Designing a minibinder against CheY

The target is the chemotaxis protein CheY from Planctomycetota.

Target sequence: MPTVLLVEDEDNVRLLYQQELEERGYEVICAADGKAAVELAQRAAPDVVIMDINLPEKMDGIESMSRILSQNKDIPVIINTGYSEYQDNFMSWAADAYILKSSDVGPLIDAVEDALRRRASSQPD

Starting binder: SNLSPAERDELIATLLKALSIVERRSSKPNLRKTVKAKAEAVLKRKVKKGEDIRDFVRDGVDFIYIIIPDLTKKERKRVRRVEKLLQ

Modelled complex:
């Protein structure tokens, strides 16, 4: 059962995404800030990270993503954010997908499935 | 504090050469063969708008260290050339 690390500070959004992912058979672990995201990524070794890059702490989502990738350069990261202006950023280009938040969760779910499919096909035996 | 056109062009070229390291070595398919073109597009827009490129170039250097933490001696020297031009 694939494990998803969901990094989202807004409670209602986090609960919605968690429910949608769990309905599809994923195990979901949640972080509400960048420090927790980095710690959980290290300890739980999730199969994919969903990252909102606007987090409320000193450490923003880009910094958190940077630290996660420094620890495990191959982990798939999907950016899911309300802001388009981060698309001209080197770290955002390292993301496996950049999803603008909308009422349709379909694109996010598709990105998760695609990332996991690519990870499974590229891993050595 | 502004870069001359010659200094700017040298900095851009030197960064793009360093980004080749990421294109050759990254296992992420979205970075292989594309990062130089994306960086060049951003830099061209900044130059057209008269914006200072140095912060973006510095971000590129940091990015290389994050994505390729085990740079060879040759690769590290190429990245250091960018850093020297930023001084």
């Amino acid at each position: 059962m694939p494990t998803v690390l969901l990094v989202e500070d807004e409670d209602n959004v986090r609960l919605l995404y968690q429910q949608e992912l769990e309905e599809r058979g994923y195990e979901v672990i949640c972080a509400a800030d960048g420090k927790a995201a980095v710690e959980l990524a290290q300890r739980a070794a999730p199969d994919v990270v969903i990252m909102d890059i606007n987090l409320p702490e000193k450490m923003d989502g880009i910094e958190s993503m940077s630290r996660i990738l420094s620890q495990n350069k191959d982990i798939p990261v999907i950016i899911n954010t309300g802001y388009s202006e981060y698309q001209d950023n080197f770290m955002s280009w390292a993301a496996d997908a950049y999803i603008l938040k909308s009422s349709d969760v379909g694109p996010l779910i598709d990105a998760v499935e695609d990332a996991l499919r690519r990870r499974a096909s590229s891993q050595p035996d | 504090s502004n870069l001359s056109p010659a200094e700017r062009d040298e900095l851009i070229a030197t960064l793009l050469k360093a980004l080749s390291i990421v294109e050759r070595r990254s296992s992420k398919p979205n970075l292989r063969k594309t990062v130089k073109a994306k960086a060049e597009a951003v830099l061209k827009r900044k130059v057209k708008k008269g914006e200072d490129i140095r912060d973006f170039v510095r971000d590129g250097v940091d990015f290389i260290y994050i994505i390729i933490p085990d740079l060879t001696k040759k690769e590290r020297k190429r990245v250091r050339r960018v850093e020297k031009l930023l001084q």

All structures, and all judgments of whether an edit raises, lowers or preserves binding, are computed rather than measured.

The binder's Leu19, in its first helix, rests against target Phe90, which Gly60 in its fourth helix only grazes. Does L19Q/G60P weaken the interaction?

Result: Yes, it is predicted to weaken greatly, and no reliable complex emerges. Proline may disrupt the helix, and glutamine is a polar partner for an aromatic ring, so either could be responsible. The starting binder remains the parent sequence.

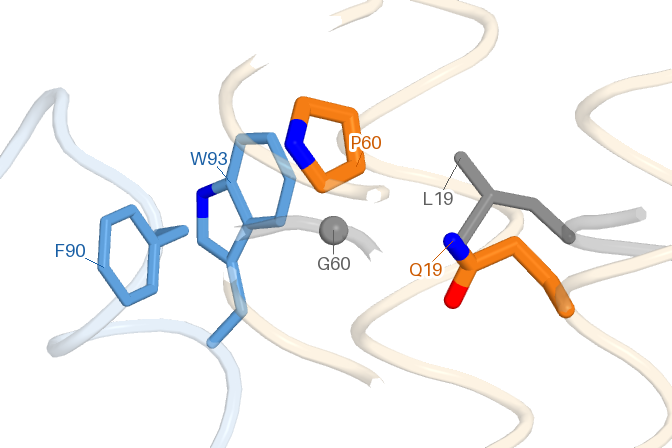
G60P and L19Q near target Phe90 and Trp93, with old side chains gray, new ones orange and target residues blue. The close-ups each come from a single predicted structure, whose polar contacts are dashed; the text counts only contacts that most of the models share.

Binder Leu19, Gly60 and Phe63 border target Phe90, and Phe63 also meets target Met91. The binder's loop residue Lys28 touches the target's Ala94, hydrogen-bonds to its Ile75 backbone and forms a salt bridge with its Asp96. Does L19F/K28E/G60Y/F63Y outperform the parent sequence?

Result: No, predicted binding is far poorer, and the edits are dropped. The binder finds no clear placement. Its Glu28 may repel target Asp96, while the added aromatic bulk may crowd target Phe90.

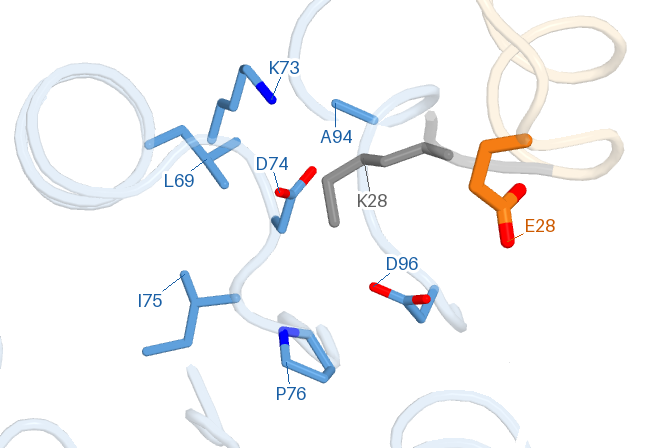
K28E overlaid on the parent's pose, near target Ile75, Ala94 and Asp96.

Binder Asn30, in the second helix, hydrogen-bonds to the backbone of target Ala95, and Lys38, in the third, lies against target Trp93. Does L19F/N30Y/K38L/G60Q, which also replaces two neighbors of target Phe90, help or harm binding?

Result: It harms predicted binding severely and is discarded. There is no dependable structure to explain why. Every replacement of binder Gly60 has accompanied a large loss, hinting at limited room, but Leu19 changes each time too.

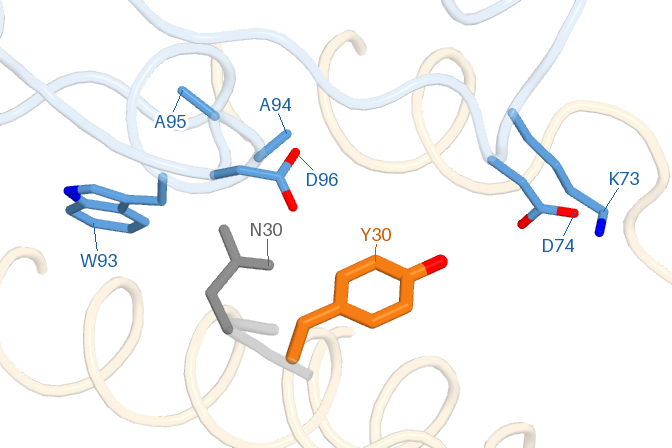
N30Y overlaid on the parent's pose, near target Trp93, Ala95 and Asp96.

N30F/F63N replaces the binder's hydrogen-bond partner for target Ala95 and its ring against target Phe90 and Met91. Does it weaken the interaction?

Result: Yes, the modelled interaction weakens, so the parent stays. Binder Phe30 meets target Trp93 and Ala97 but loses the hydrogen bond. Binder Asn63 keeps the old ring's neighbors, though an amide probably suits that nonpolar surface less well.

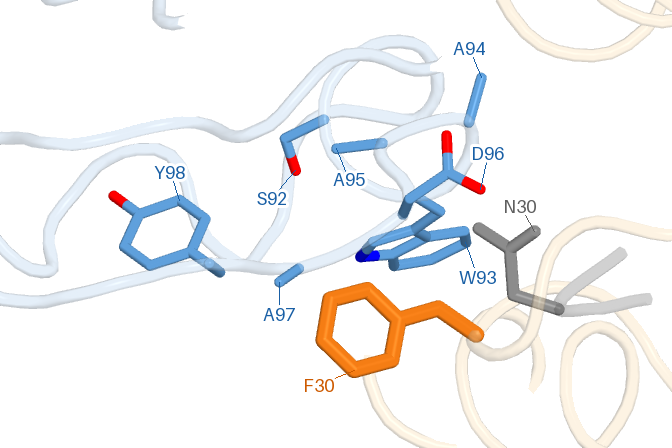
N30F beside target Trp93, Ala95 and Ala97.

Binder Val35, in the third helix, contacts target Trp93, while Ile67, in the fourth, just reaches target Lys73 and Ala94. Does V35L/I67F outperform the parent sequence?

Result: No, they are predicted to perform alike, and the parent is retained. Leu35 adds target Phe90, and Phe67 settles against target Leu69 and Ala94. Nearby, binder Phe63 gains target Ala94, while binder Ile66 loses target Met91. New contacts do not necessarily add up to an advantage.

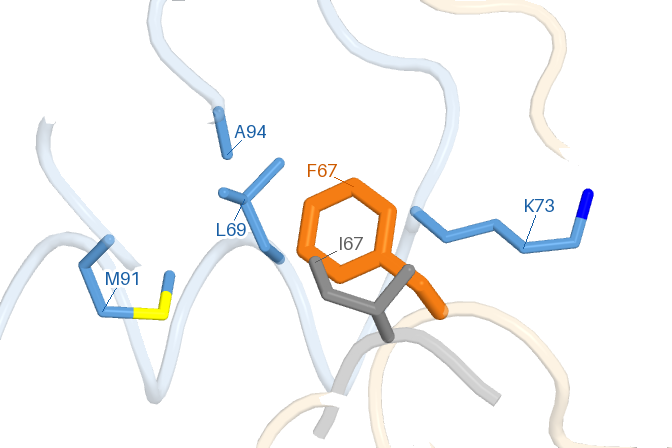
I67F among target Leu69, Lys73, Met91 and Ala94.

In the binder's third helix, Lys38 and Ala39 touch target Trp93, and Ala39 also meets target Phe90. In its fourth, Phe63 covers target Phe90 and Met91, and Ile67 skims target Lys73 and Ala94. Does K38R/A39V/F63Y/I67Y help or harm?

Result: It greatly harms predicted binding and is rejected. No convincing complex forms. All these side chains grow, so crowding is plausible, though no single edit can be blamed.

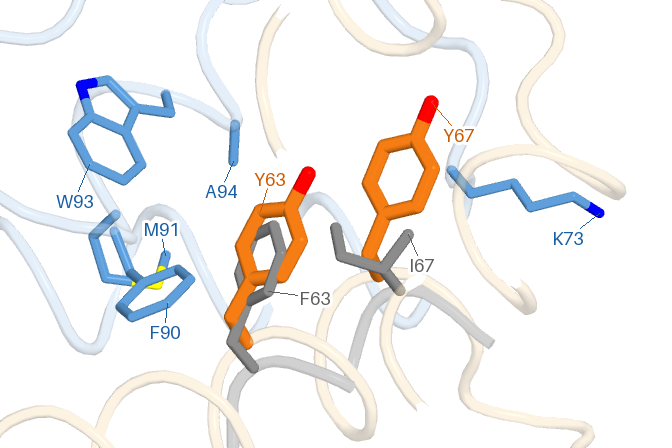
F63Y and I67Y near target Lys73, Phe90, Met91 and Ala94.

On the binder's fourth helix, Asp59 leans on target Phe90, while Ile53 makes no lasting contact. Does I53V/D59N weaken the interaction?

Result: No, the computed interaction is essentially unaffected, and the pair is not adopted. Asn59 only brushes the target's ring, which suggests that the negative charge here is dispensable.

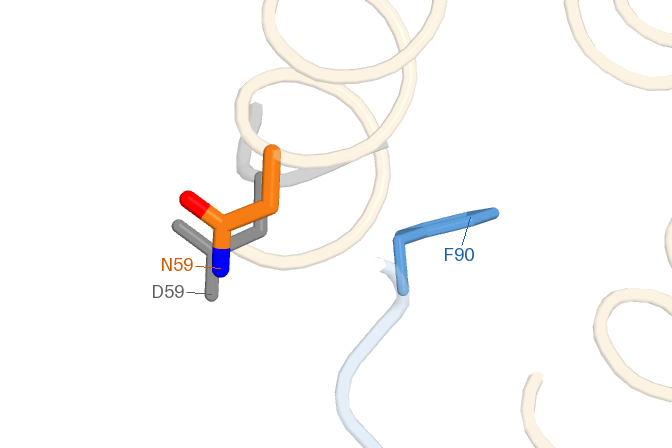
D59N beside target Phe90.

Binder Leu19 touches target Phe90, and Arg45, in the third helix, forms a salt bridge with target Asp88. Does L19I/R45F outperform the parent sequence?

Result: No, their predicted binding is similar, so the parent stands. Ile19 preserves its contact, Phe45 has no steady partner, and binder Phe63 loses target Met91. The salt bridge seems to contribute little, unless isoleucine compensates for its loss.

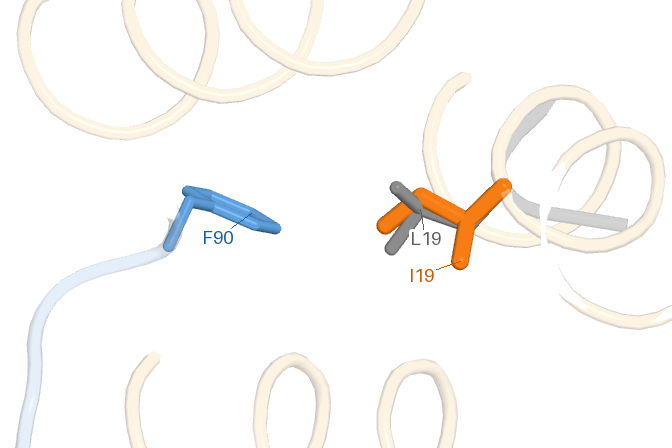
L19I beside target Phe90.

Binder Ala39 and the fourth helix's Phe56 both contact target Phe90 and Trp93. Binder Phe63 meets target Phe90 and Met91, while Leu15, in the first helix, has no regular partner. Does L15Y/A39S/F56N/F63W help or harm?

Result: It harms modelled binding badly and is set aside. Trp63 spreads across target Met65, Leu69, Phe90, Met91 and Ala94, but Tyr15 and Ser39 make only glancing contacts and Asn56 disengages. Binder Asp59 and Ile66 also lose target Phe90 and Met91, respectively. The larger ring apparently cannot make up for lost packing around the target's aromatic pair.

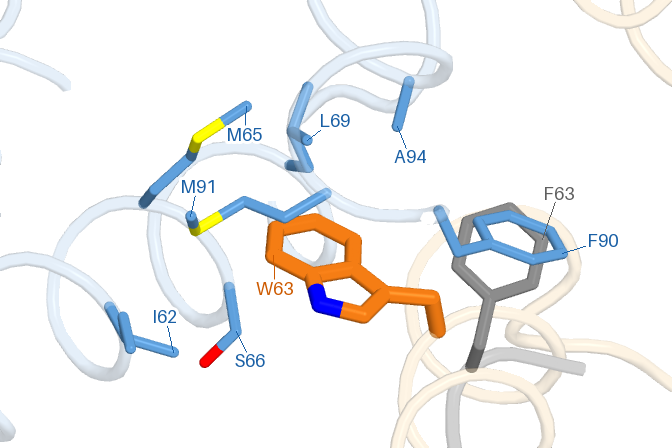
F63W among target Met65, Leu69, Phe90, Met91 and Ala94.

Binder Pro29, in the second helix, has no steady target contact, whereas Phe63 lies on target Phe90 and Met91. Does P29R/F63L weaken the interaction?

Result: No, the predicted interaction tightens, and this design becomes the parent sequence. Leu63 keeps target Phe90, but both it and binder Ile66 lose target Met91, and Arg29 finds no partner. The contacts do not explain the gain. Leucine may fit more easily than a ring while staying nonpolar, but its effect is not isolated.

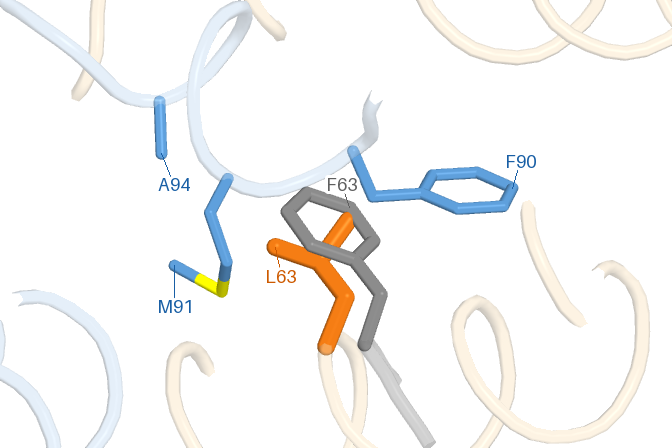
F63L near target Phe90, Met91 and Ala94.

Lys36 and Ala37, in the binder's third helix, make no lasting target contacts. Binder Asp59 touches target Phe90, and Ile67 grazes target Lys73 and Ala94. Does K36R/A37S/D59N/I67M outperform the parent sequence?

Result: Yes, it is predicted to bind better, and all four edits are carried forward. Met67 lies against target Lys73, Asn59 retains target Phe90, and Arg36 and Ser37 stay unengaged. Flexible methionine may suit the lysine's hydrocarbon stem. D59N was part of a neutral pair earlier, but the credit remains uncertain.

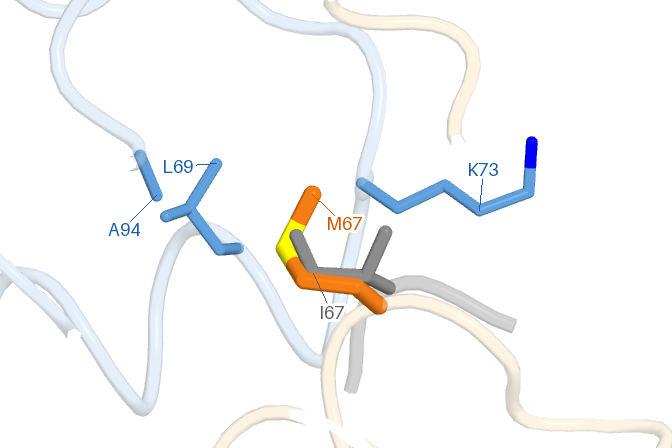
I67M near target Leu69, Lys73 and Ala94.

Binder Val35 now touches target Phe90 and Trp93, and binder Asn59 touches the first of those rings. Does V35L/N59I help or harm?

Result: It harms predicted binding and is not kept. Both positions retain their partners, so the contacts offer no explanation. V35L appeared in a neutral design before, which points tentatively to Ile59, although that was on a different parent.

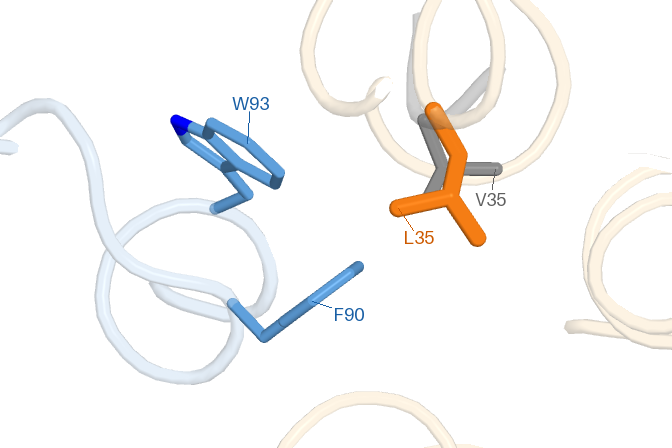
V35L beside target Phe90 and Trp93.

Neither binder Thr34, in a loop, nor Lys84, in the fifth helix, holds a contact with the target. Does T34G/K84R weaken the interaction?

Result: No, the modelled interaction strengthens, and both edits join the parent sequence. Neither new residue engages the target, so any benefit is presumably indirect. Glycine might let the loop bend more comfortably between the neighboring helices.

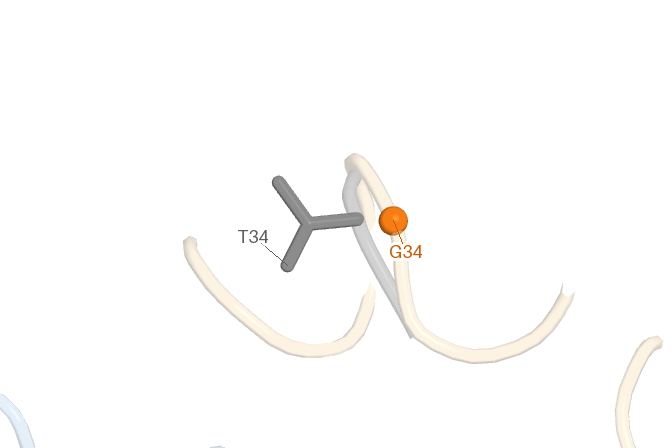
T34G, with no target residue close enough to be drawn.

Binder Asn59 sits against target Phe90, and the binder's loop residue Pro69 against target Lys73. Does N59W/P69D outperform the parent sequence?

Result: No, it is predicted to underperform and is dropped. Both contacts persist, and Asp69 adds a salt bridge to target Lys73. That bridge may be too little to offset a bulky Trp59 or the loss of proline's rigidity.

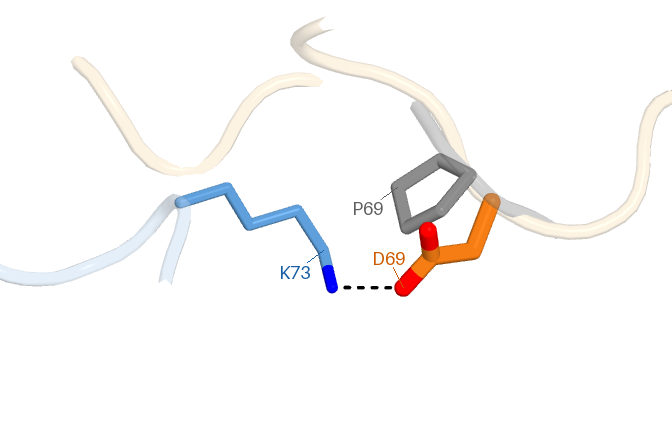
P69D beside target Lys73.

Binder Glu7 and Glu10, in the first helix, have no steady target partners. Binder Arg29 now sits near the likewise positive target Arg118, and Met67 rests on target Leu69 and Lys73. Does E7R/E10A/R29P/M67R help or harm?

Result: It sharply harms computed binding, so the parent stays. Arg67 still touches target Lys73 and hydrogen-bonds to its backbone, but loses target Leu69, and binder Pro69 loses its contact with that lysine. Arg7, Ala10 and Pro29 are unengaged. Trading nonpolar packing for a positive charge beside lysine is a plausible cost, though restoring Pro29 or removing the glutamates could also matter.

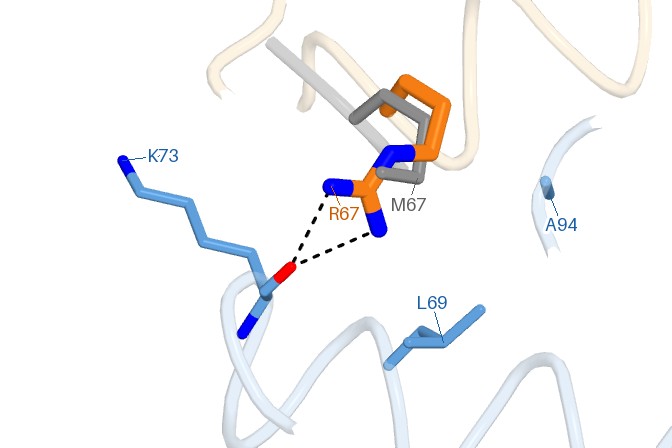
M67R near target Leu69, Lys73 and Ala94.

Binder Arg29 lies near target Arg118, Lys38 on target Trp93, Asn59 on target Phe90, and the fourth helix's Ile66 on target Ser66 and Leu69. Does R29F/K38I/N59S/I66Q weaken the interaction?

Result: Yes, the predicted weakening is large, and the edits are discarded. No trustworthy arrangement emerges. Polar Gln66 may spoil packing on target Leu69, and branched Ile38 may follow the target's tryptophan ring less well than lysine, but these effects cannot be separated.

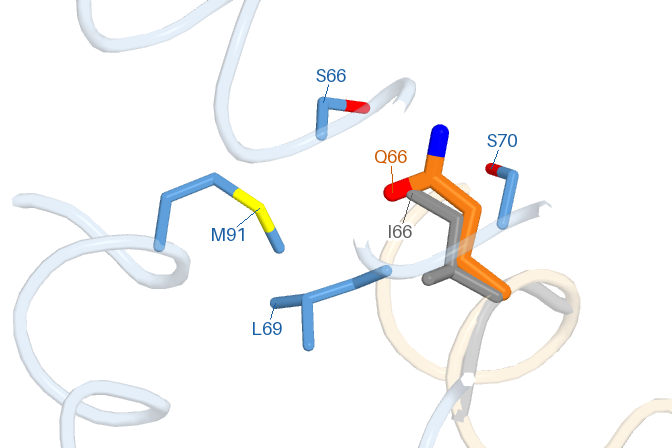
I66Q overlaid on the parent's pose, near target Ser66, Leu69, Ser70 and Met91.

The best design carries P29R/T34G/K36R/A37S/D59N/F63L/I67M/K84R and is predicted to bind far better than the starting binder.

Final binder: SNLSPAERDELIATLLKALSIVERRSSKRNLRKGVRSKAEAVLKRKVKKGEDIRDFVRNGVDLIYIMIPDLTKKERKRVRRVERLLQ

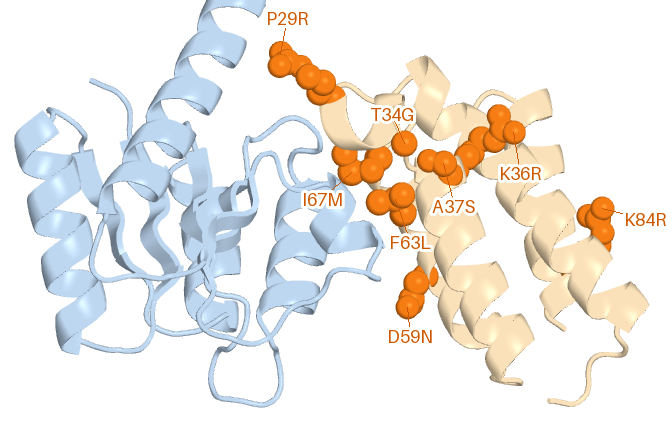
The final complex, with the target pale blue, the binder pale orange and side chains that differ from the start as orange spheres.

What does this target want from a binder? The predictions favor a close, mostly nonpolar fit around target Phe90 and Trp93. Binder Leu19, Leu31, Val35, Ala39, Val42, Phe56 and Leu63 supply it, along with the long side chain of Lys38. Binder Ile66, Met67 and Pro69 extend the packing over target Ser66, Leu69 and Lys73. The favored designs have leucine at binder position 63, flexible, uncharged methionine at 67 and a modest polar residue at 59.

They also retain a polar edge, where binder Ser27 hydrogen-bonds to target Asp74, Lys28 engages target Asp96 and the Ile75 backbone, and Asn30 reaches the backbone of target Ala95. The salt bridge from binder Arg45 to target Asp88 looks less important, while edits away from direct contact, such as T34G/K84R, can improve predicted binding.

The predictions disfavor designs that replace binder Gly60, reverse the charge of Lys28, put large hydrophobic groups at 59, or bring polar or charged side chains to 56, 63, 66 or 67. Each of those edits comes with others, so these cautions are inferences from combinations.